Shaping a Minibinder Against a GreAB Transcription Elongation Factor

The target is the transcription elongation factor GreAB from Rhodocyclales, or possibly one domain of it. Every structure and every effect on binding described here is a computed estimate, not a measurement.

Target sequence: MLPQITLTTFDYERLHALLDSPAARGVAVADVLAEELDRAELLEPSELPADVVSMNSRLRFVFDPEPEVYEYTLSWPRDAGLDDGPRLSVFTPIGAALLGLRVGDTIDWTVPSGKSVRLRVTELLWQPESNGEDLGR

Starting design, a 75-residue minibinder: NRLIRALEFNYKAAQEAKNDRKALYYAILYLYYLKQYIREQEQKPNADEDEIERAYIIKSDLLEMIFLYIKYINQ

Computed backbone of the complex, before any changes:
Amino acid sequence: MLPQITLTTFDYERLHALLDSPAARGVAVADVLAEELDRAELLEPSELPADVVSMNSRLRFVFDPEPEVYEYTLSWPRDAGLDDGPRLSVFTPIGAALLGLRVGDTIDWTVPSGKSVRLRVTELLWQPESNGEDLGR
Amino acid sequence: NRLIRALEFNYKAAQEAKNDRKALYYAILYLYYLKQYIREQEQKPNADEDEIERAYIIKSDLLEMIFLYIKYINQ
């Protein structure tokens, strides 16, 4: 169901540590994220293509074919409640689905009602790795 | 906390039963009391950081699940 994703080694290590911690035990989305991490292509932050959704990226997506555009920063759980704009935790169904996709990518996904929907990444407004953020240093 | 445990139980039971309206109801209540729980835990000396992190993970999931339930409950 989930496509192969691309992650930085920095994001991978932090996600992996959180997934191994007691905080993630028994959390359904954690199993999805763990599976994604197991098959992710890993790159150094300096090598990450500019169109990849990384942690703390600002992006736009739609629920195809609906025209409404959603704009969020993909965030760590504790940061998702900050008041500096809409943030979407990676530990959510949508957040986990978006991590590591590229602009133009789609992913098919089942919502709680059982309906199949398609998410599409339409724009990456800001990516830490491309804007001089040195997250690994 | 007995109340948060009961809300979690009822939320998960409603999800298992595919009762979206009841799941939404319990998700909203669970979120409300979980926010209070987080505030209390963050003010305690020697608070369990794993419990706080877990509470934030659950809070984030509830927020998105509430959004998804509202979006699709009448479709």
């Amino acid at each position: 169901m989930l496509p192969q994703i691309t992650l930085t080694t920095f994001d991978y290590e932090r996600l992996h540590a959180l997934l191994d911690s007691p905080a993630a035990r028994g959390v359904a989305v954690a199993d999805v994220l763990a599976e994604e991490l197991d098959r992710a292509e890993l790159l150094e932050p300096s090598e990450l293509p500019a169109d990849v959704v990384s942690m703390n990226s600002r992006l736009r997506f739609v629920f195809d074919p609906e025209p409404e555009v959603y704009e969020y920063t993909l965030s760590w759980p504790r940061d998702a409640g900050l008041d500096d704009g809409p943030r979407l935790s990676v530990f959510t169904p949508i957040g986990a689905a978006l991590l590591g996709l590229r602009v133009g990518d789609t992913i098919d996904w089942t919502v709680p009602s059982g309906k199949s929907v398609r998410l599409r990444v339409t724009e990456l407004l800001w990516q830490p790795e491309s804007n001089g953020e040195d997250l690994g240093r | 906390n007995r109340l948060i445990r009961a809300l979690e139980f009822n939320y998960k039971a409603a999800q298992e039963a595919k009762n979206d309206r009841k799941a939404l109801y319990y998700a909203i209540l669970y979120l409300y009391y979980l926010k209070q729980y987080i505030r209390e835990q963050e003010q305690k000396p020697n608070a369990d950081e794993d419990e706080i992190e877990r509470a934030y993970i659950i809070k984030s999931d509830l927020l998105e699940m509430i959004f998804l339930y509202i979006k699709y409950i009448n479709q």

The binder lays its third helix across the target. Near the start of that helix, binder E49 forms a salt bridge with target R78, as does E42 from helix 2. Midway along, I57 packs against target A23, V27, P77 and F91, and E64 hydrogen-bonds to target T92 and the backbone of I94. At the far end, F67 and Y72 rest on a largely hydrophobic patch that includes target F63, I94, V111 and V117. Each trial alters the binder and is compared with the baseline, the best design so far.

Trial 1. When E64R and Y72W are introduced, the predicted complex is far weaker. E64 had hydrogen-bonded to the target and Y72 had packed on target V111, K115 and V117, but the variant has no reliable placement. Arginine cannot accept hydrogen bonds as glutamate does, and tryptophan needs more room than tyrosine. Either could be responsible, and both are dropped.

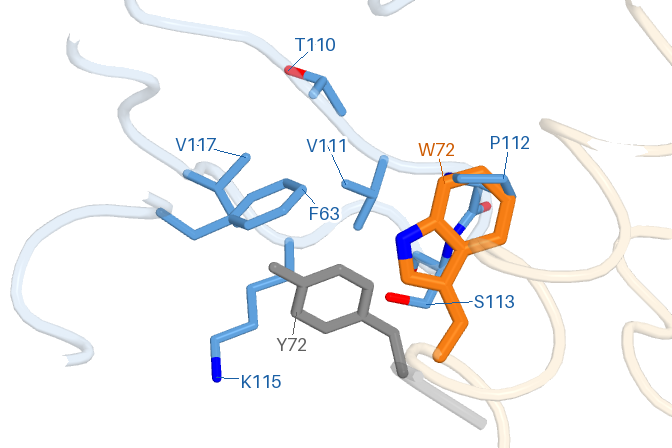
Y72W beside target V111, K115 and V117, with the old side chain gray, the new one orange and target residues blue. Here and below, any dashes link polar atoms that lie close in one sampled model; the text follows the consensus of the predictions, so the two can differ.

Trial 2. Swapped into the baseline, D20F and D50I severely impair predicted binding. In helix 2, D20 only grazed target P112 and S113, while D50 lay against target P22. Both swaps exchange a charge for a hydrophobic group, yet no convincing complex emerges. These light contacts do not explain so large a loss, and the baseline stands.

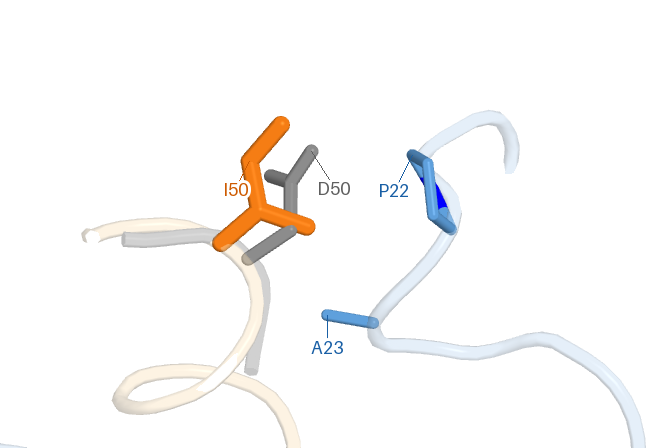
D50I beside target P22 and A23.

Trial 3. As for E53R with E64R, predicted binding suffers badly, and the binder's position becomes uncertain. E53 had packed on target L18, A23 and R78, so an arginine here might be repelled by R78. However, E64R is also present, as in trial 1, and could account for the result. Neither is kept.

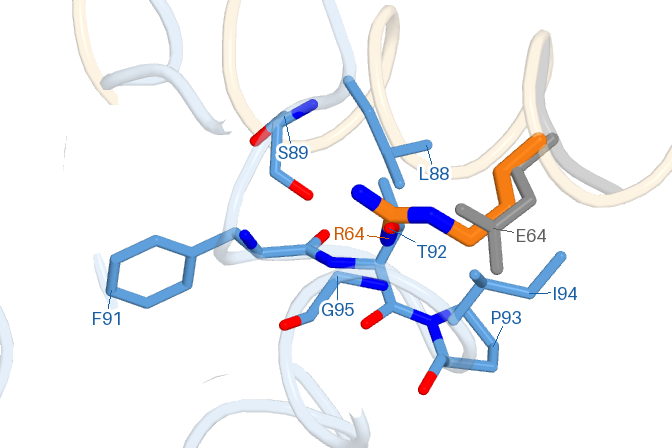
E64R beside target T92, P93 and I94.

Trial 4. With Q43R and A47G in place, the binder is predicted to roughly match the baseline. Position 43 in helix 2 and position 47 in the following loop make no lasting contact with the target before or after, which probably explains the indifference. The baseline is unchanged.

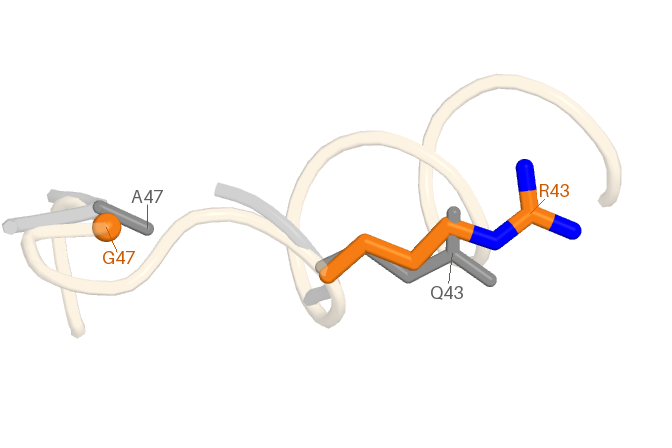
Q43R and A47G, with no target residue near enough to show.

Trial 5. When R54W and K71I are introduced, the modelled complex is much weaker, with no dependable binding geometry. R54 had hydrogen-bonded to the backbone of target A23 and R25. K71 had packed on target F63, formed a salt bridge with E66 and hydrogen-bonded to Y70. Isoleucine cannot supply those polar links, and tryptophan may fit poorly against the backbone. Both are discarded.

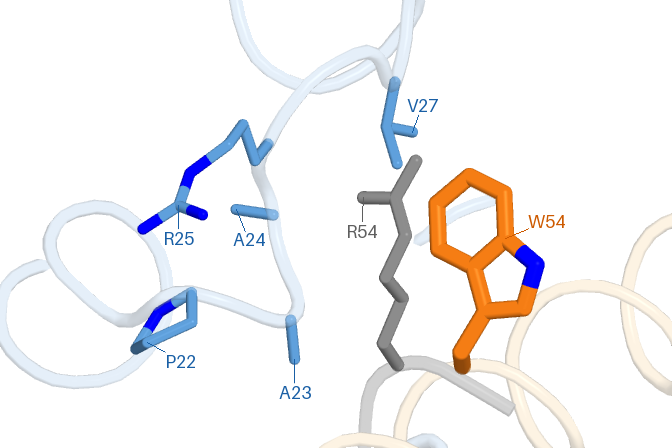
R54W beside target A23 and R25.

Trial 6. Applied to the baseline, D50S and E64K sharply reduce expected binding and leave the binder without a settled position. Serine offers target P22 less to pack against than aspartate did, while lysine reverses the charge beside target T92 and I94. Each position has figured in an earlier loss, so the blame stays divided and the baseline stays put.

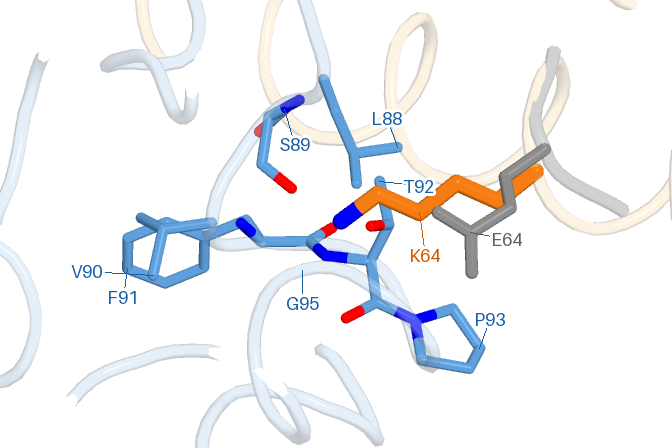
E64K beside target F91, T92 and P93.

Trial 7. In the case of D61P with E64R, predicted binding falls steeply, and no trustworthy complex forms. D61 had only brushed target F91, T92 and P93, but it sits in the middle of helix 3, where proline would interrupt the backbone hydrogen bonds. That hazard cannot be separated from the effect of E64R. Both are set aside.

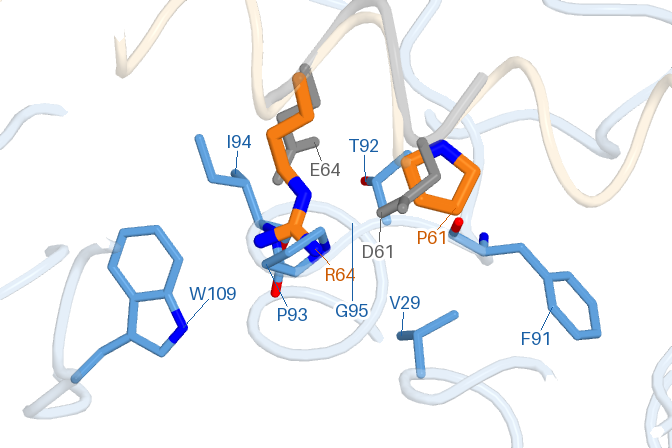
D61P and E64R near target F91, T92, P93 and I94.

Trial 8. With R54H and L63R in place, the binder is predicted to outperform the baseline. H54 keeps the packing and backbone hydrogen bond at target A23, though it gives up the bond to R25. L63 had no steady partner, whereas the longer, polar R63 reaches the backbone of target A80. This new link plausibly helps, although neither swap is tested alone. The pair enters the baseline.

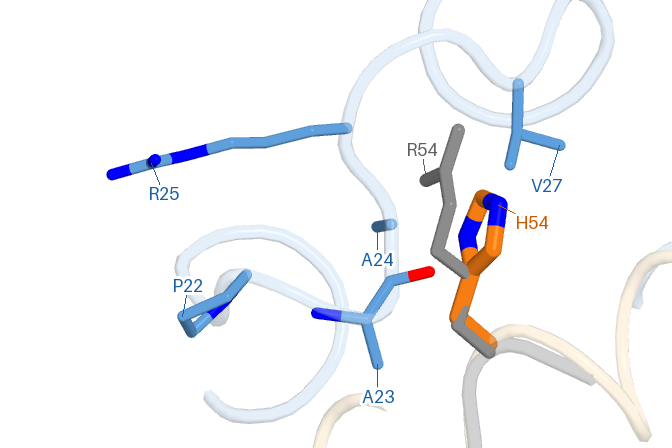
R54H beside target A23 and R25.

Trial 9. When H54Y and E64K are introduced, the computed complex is far weaker and its arrangement uncertain. Tyrosine, like tryptophan before it, may be too broad for the spot where H54 meets target A23. Yet lysine again replaces the hydrogen-bonding E64, so the case against large rings at 54 remains open. Neither swap is retained.

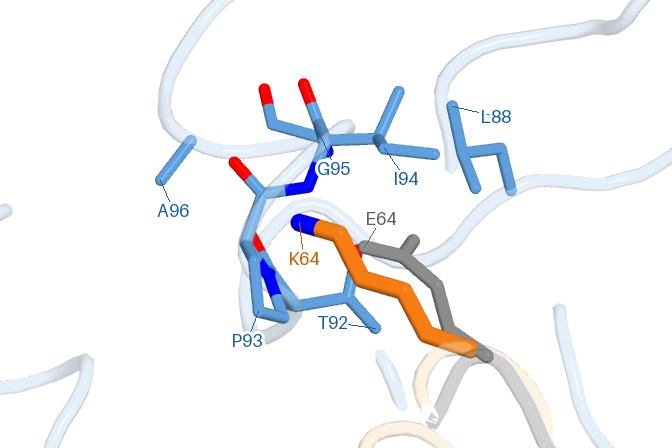
E64K beside target T92, P93 and I94.

Trial 10. Swapped into the baseline, S60T and Y72F boost predicted binding. S60 barely reached the target, but T60, with its extra methyl group, packs on target A80 and S89 and hydrogen-bonds to S89. F72 keeps target V111 and V117 and adds F63, suggesting that this patch suits a ring without a hydroxyl. Elsewhere, binder Y56 and K59 gain contact with target G81, K59 pairs with target D83, and E64 loses its packing on target P93. Both swaps are carried forward.

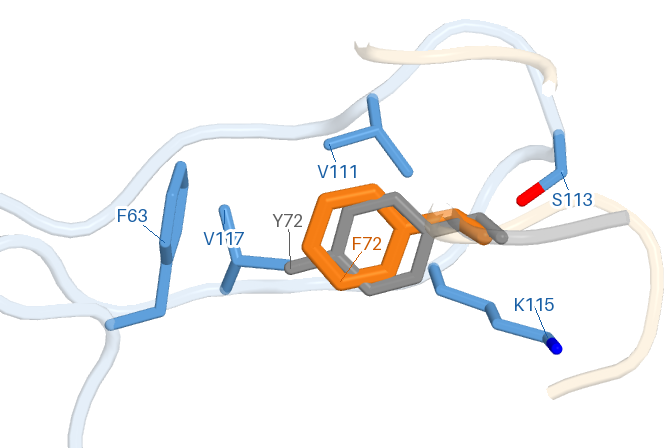
Y72F beside target F63, V111 and V117.

Trial 11. As for K12E with I58H, expected binding suffers heavily, and the binder finds no clear placement. K12, in helix 1, only skimmed target G26, and I58 only skimmed target V27. Such slight contacts do not account for the result, though a charge reversal or a lost hydrophobic side chain might unsettle the binder's own fold. The baseline holds.

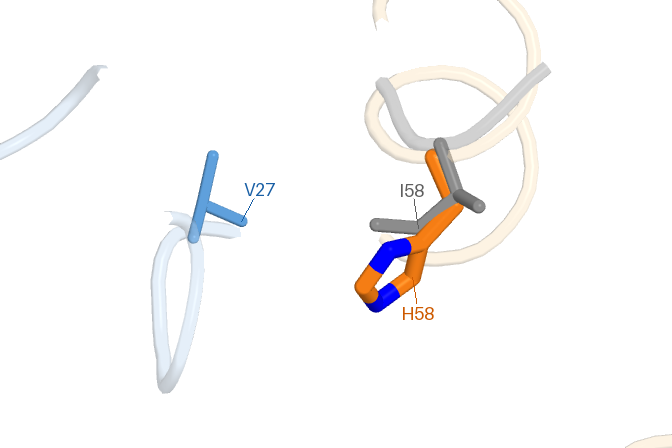
I58H beside target V27.

Trial 12. With E64I and F67W in place, the binder is predicted to fall far below the baseline, with no reliable fit. Isoleucine puts branched bulk where E64 hydrogen-bonded to target T92 and I94. Tryptophan enlarges a ring that already packed on target F63, Y70 and I94. Crowding at either site is plausible, and both swaps are dropped.

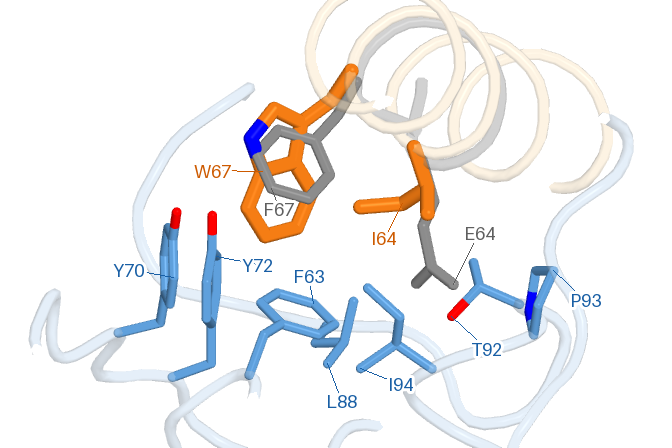
E64I and F67W near target F63, Y70, T92 and I94.

Trial 13. When K59L and D61Y are introduced, the predicted complex is tighter. L59 gives up lysine's links to target G81 and D83 and packs on target L82 instead. Where D61 scarcely touched, Y61 packs on target A28, V29 and P93. Binder I38 also gains target L82, and K35 takes up a salt bridge with target D83. Binder T60 loses target A80, and R63 loses links to target D83 and R87. The added hydrophobic packing seems to outweigh these losses, and the pair joins the baseline.

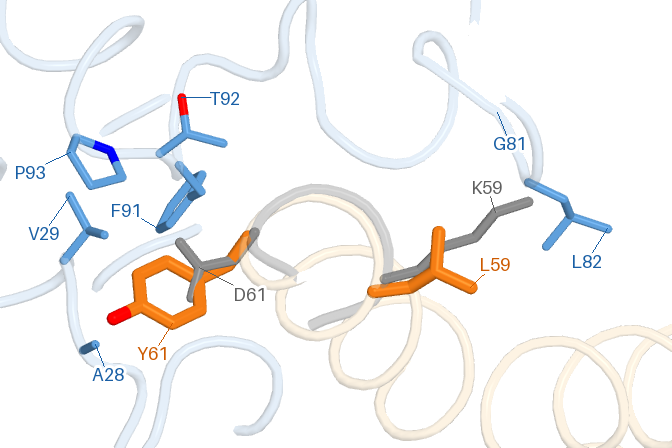
K59L and D61Y near target L82, A28, V29 and P93.

Trial 14. Introduced into the baseline, Y56M and E64K greatly impair modelled binding, leaving no credible arrangement. Y56 had spread across target P77, R78, G81 and L82, a surface that a slender methionine may cover poorly. Every variant with a positive charge at 64 has fared this badly, however, so Y56M cannot be judged separately. Both are left out.

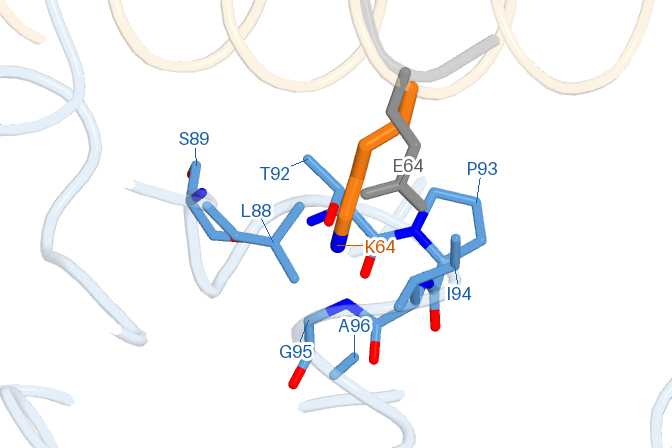
E64K beside target T92, I94 and G95.

Trial 15. In the case of E49D with E64A, predicted binding is essentially unaffected. D49 preserves the salt bridge with target R78, and binder E53 gains one with R78 as E42 loses its own. A64 packs on target T92 without glutamate's hydrogen bonds, while binder L68 gains target I94. Those bonds therefore appear dispensable here, which suggests that any harm from earlier swaps at 64 comes from positive charge or awkward bulk. The baseline is unchanged.

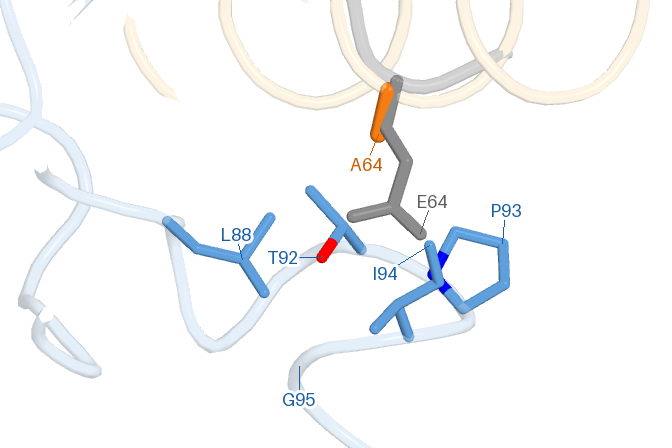
E64A beside target T92 and I94.

Trial 16. With I38P and I57A in place, the binder is predicted to underperform the baseline by a wide margin and has no well-defined position. Proline threatens helix 2 where I38 packed on target L82. Alanine removes most of the side chain that filled the space among target A23, V27, P77 and F91. Either could be costly, and neither is kept.

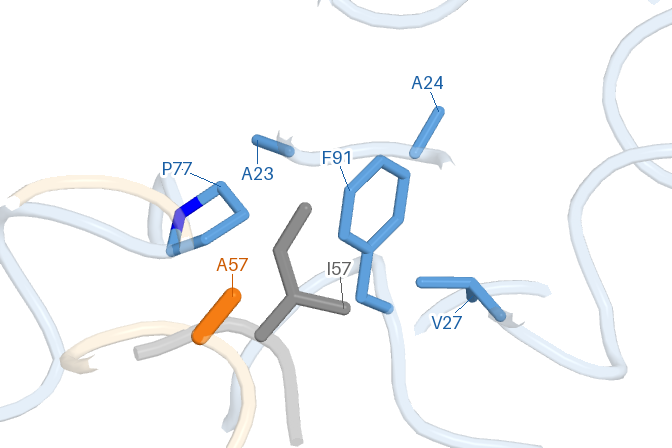
I57A among target A23, V27, P77 and F91.

Trial 17. When R39Y and T60M are introduced, the predicted complex is weaker. In helix 2, R39 had packed on target L82, but Y39 has no steady contact. M60 packs on target A80 and S89 but lacks the hydroxyl that bonded to S89. Binder K35 also loses its salt bridge with target D83, and R63 its bond to target A80. The lost contacts probably outweigh the new packing, so the baseline stands.

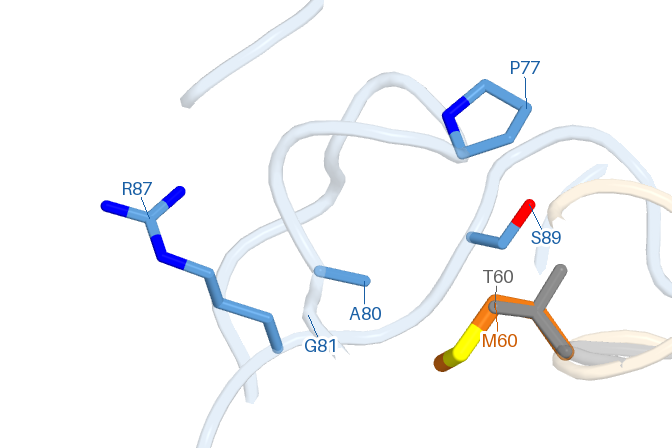
T60M beside target A80 and S89.

The best design is the one from trial 13, carrying R54H, K59L, S60T, D61Y, L63R and Y72F. It is predicted to bind far better than the start, with a confidently modelled interface.

Final design: NRLIRALEFNYKAAQEAKNDRKALYYAILYLYYLKQYIREQEQKPNADEDEIEHAYIILTYLREMIFLYIKFINQ

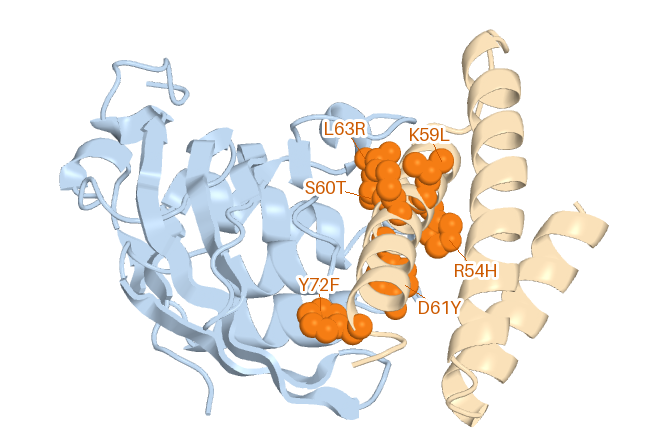
The whole final complex, with the target pale blue, the binder pale orange and side chains that differ from the start as orange spheres.

For this target, the predictions favor a long, unbroken helix with hydrophobic side chains fitted to several patches. Binder I57 sits among target A23, V27, P77 and F91, and Y61 covers target A28, V29 and P93. Binder Y56 and L59, helped by I38 and R39, gather around target L82, while phenylalanines at 67 and 72 flank target F63.

Polar groups are favored where they find partners. These include acids at binder 42 and 49 near target R78, histidine at 54 by target A23, threonine at 60 for target S89, arginine at 63 along the target backbone from A80 to D83, and lysines at 35 and 71 for target D83 and E66. Position 64 accommodates glutamate or alanine.

The predictions argue most consistently against arginine or lysine at 64. They also caution against helical prolines, larger rings at 54, 67 or 72, a smaller side chain at 57 and loss of the hydroxyl at 60. Because every swap came with a partner, each single-position preference remains an inference.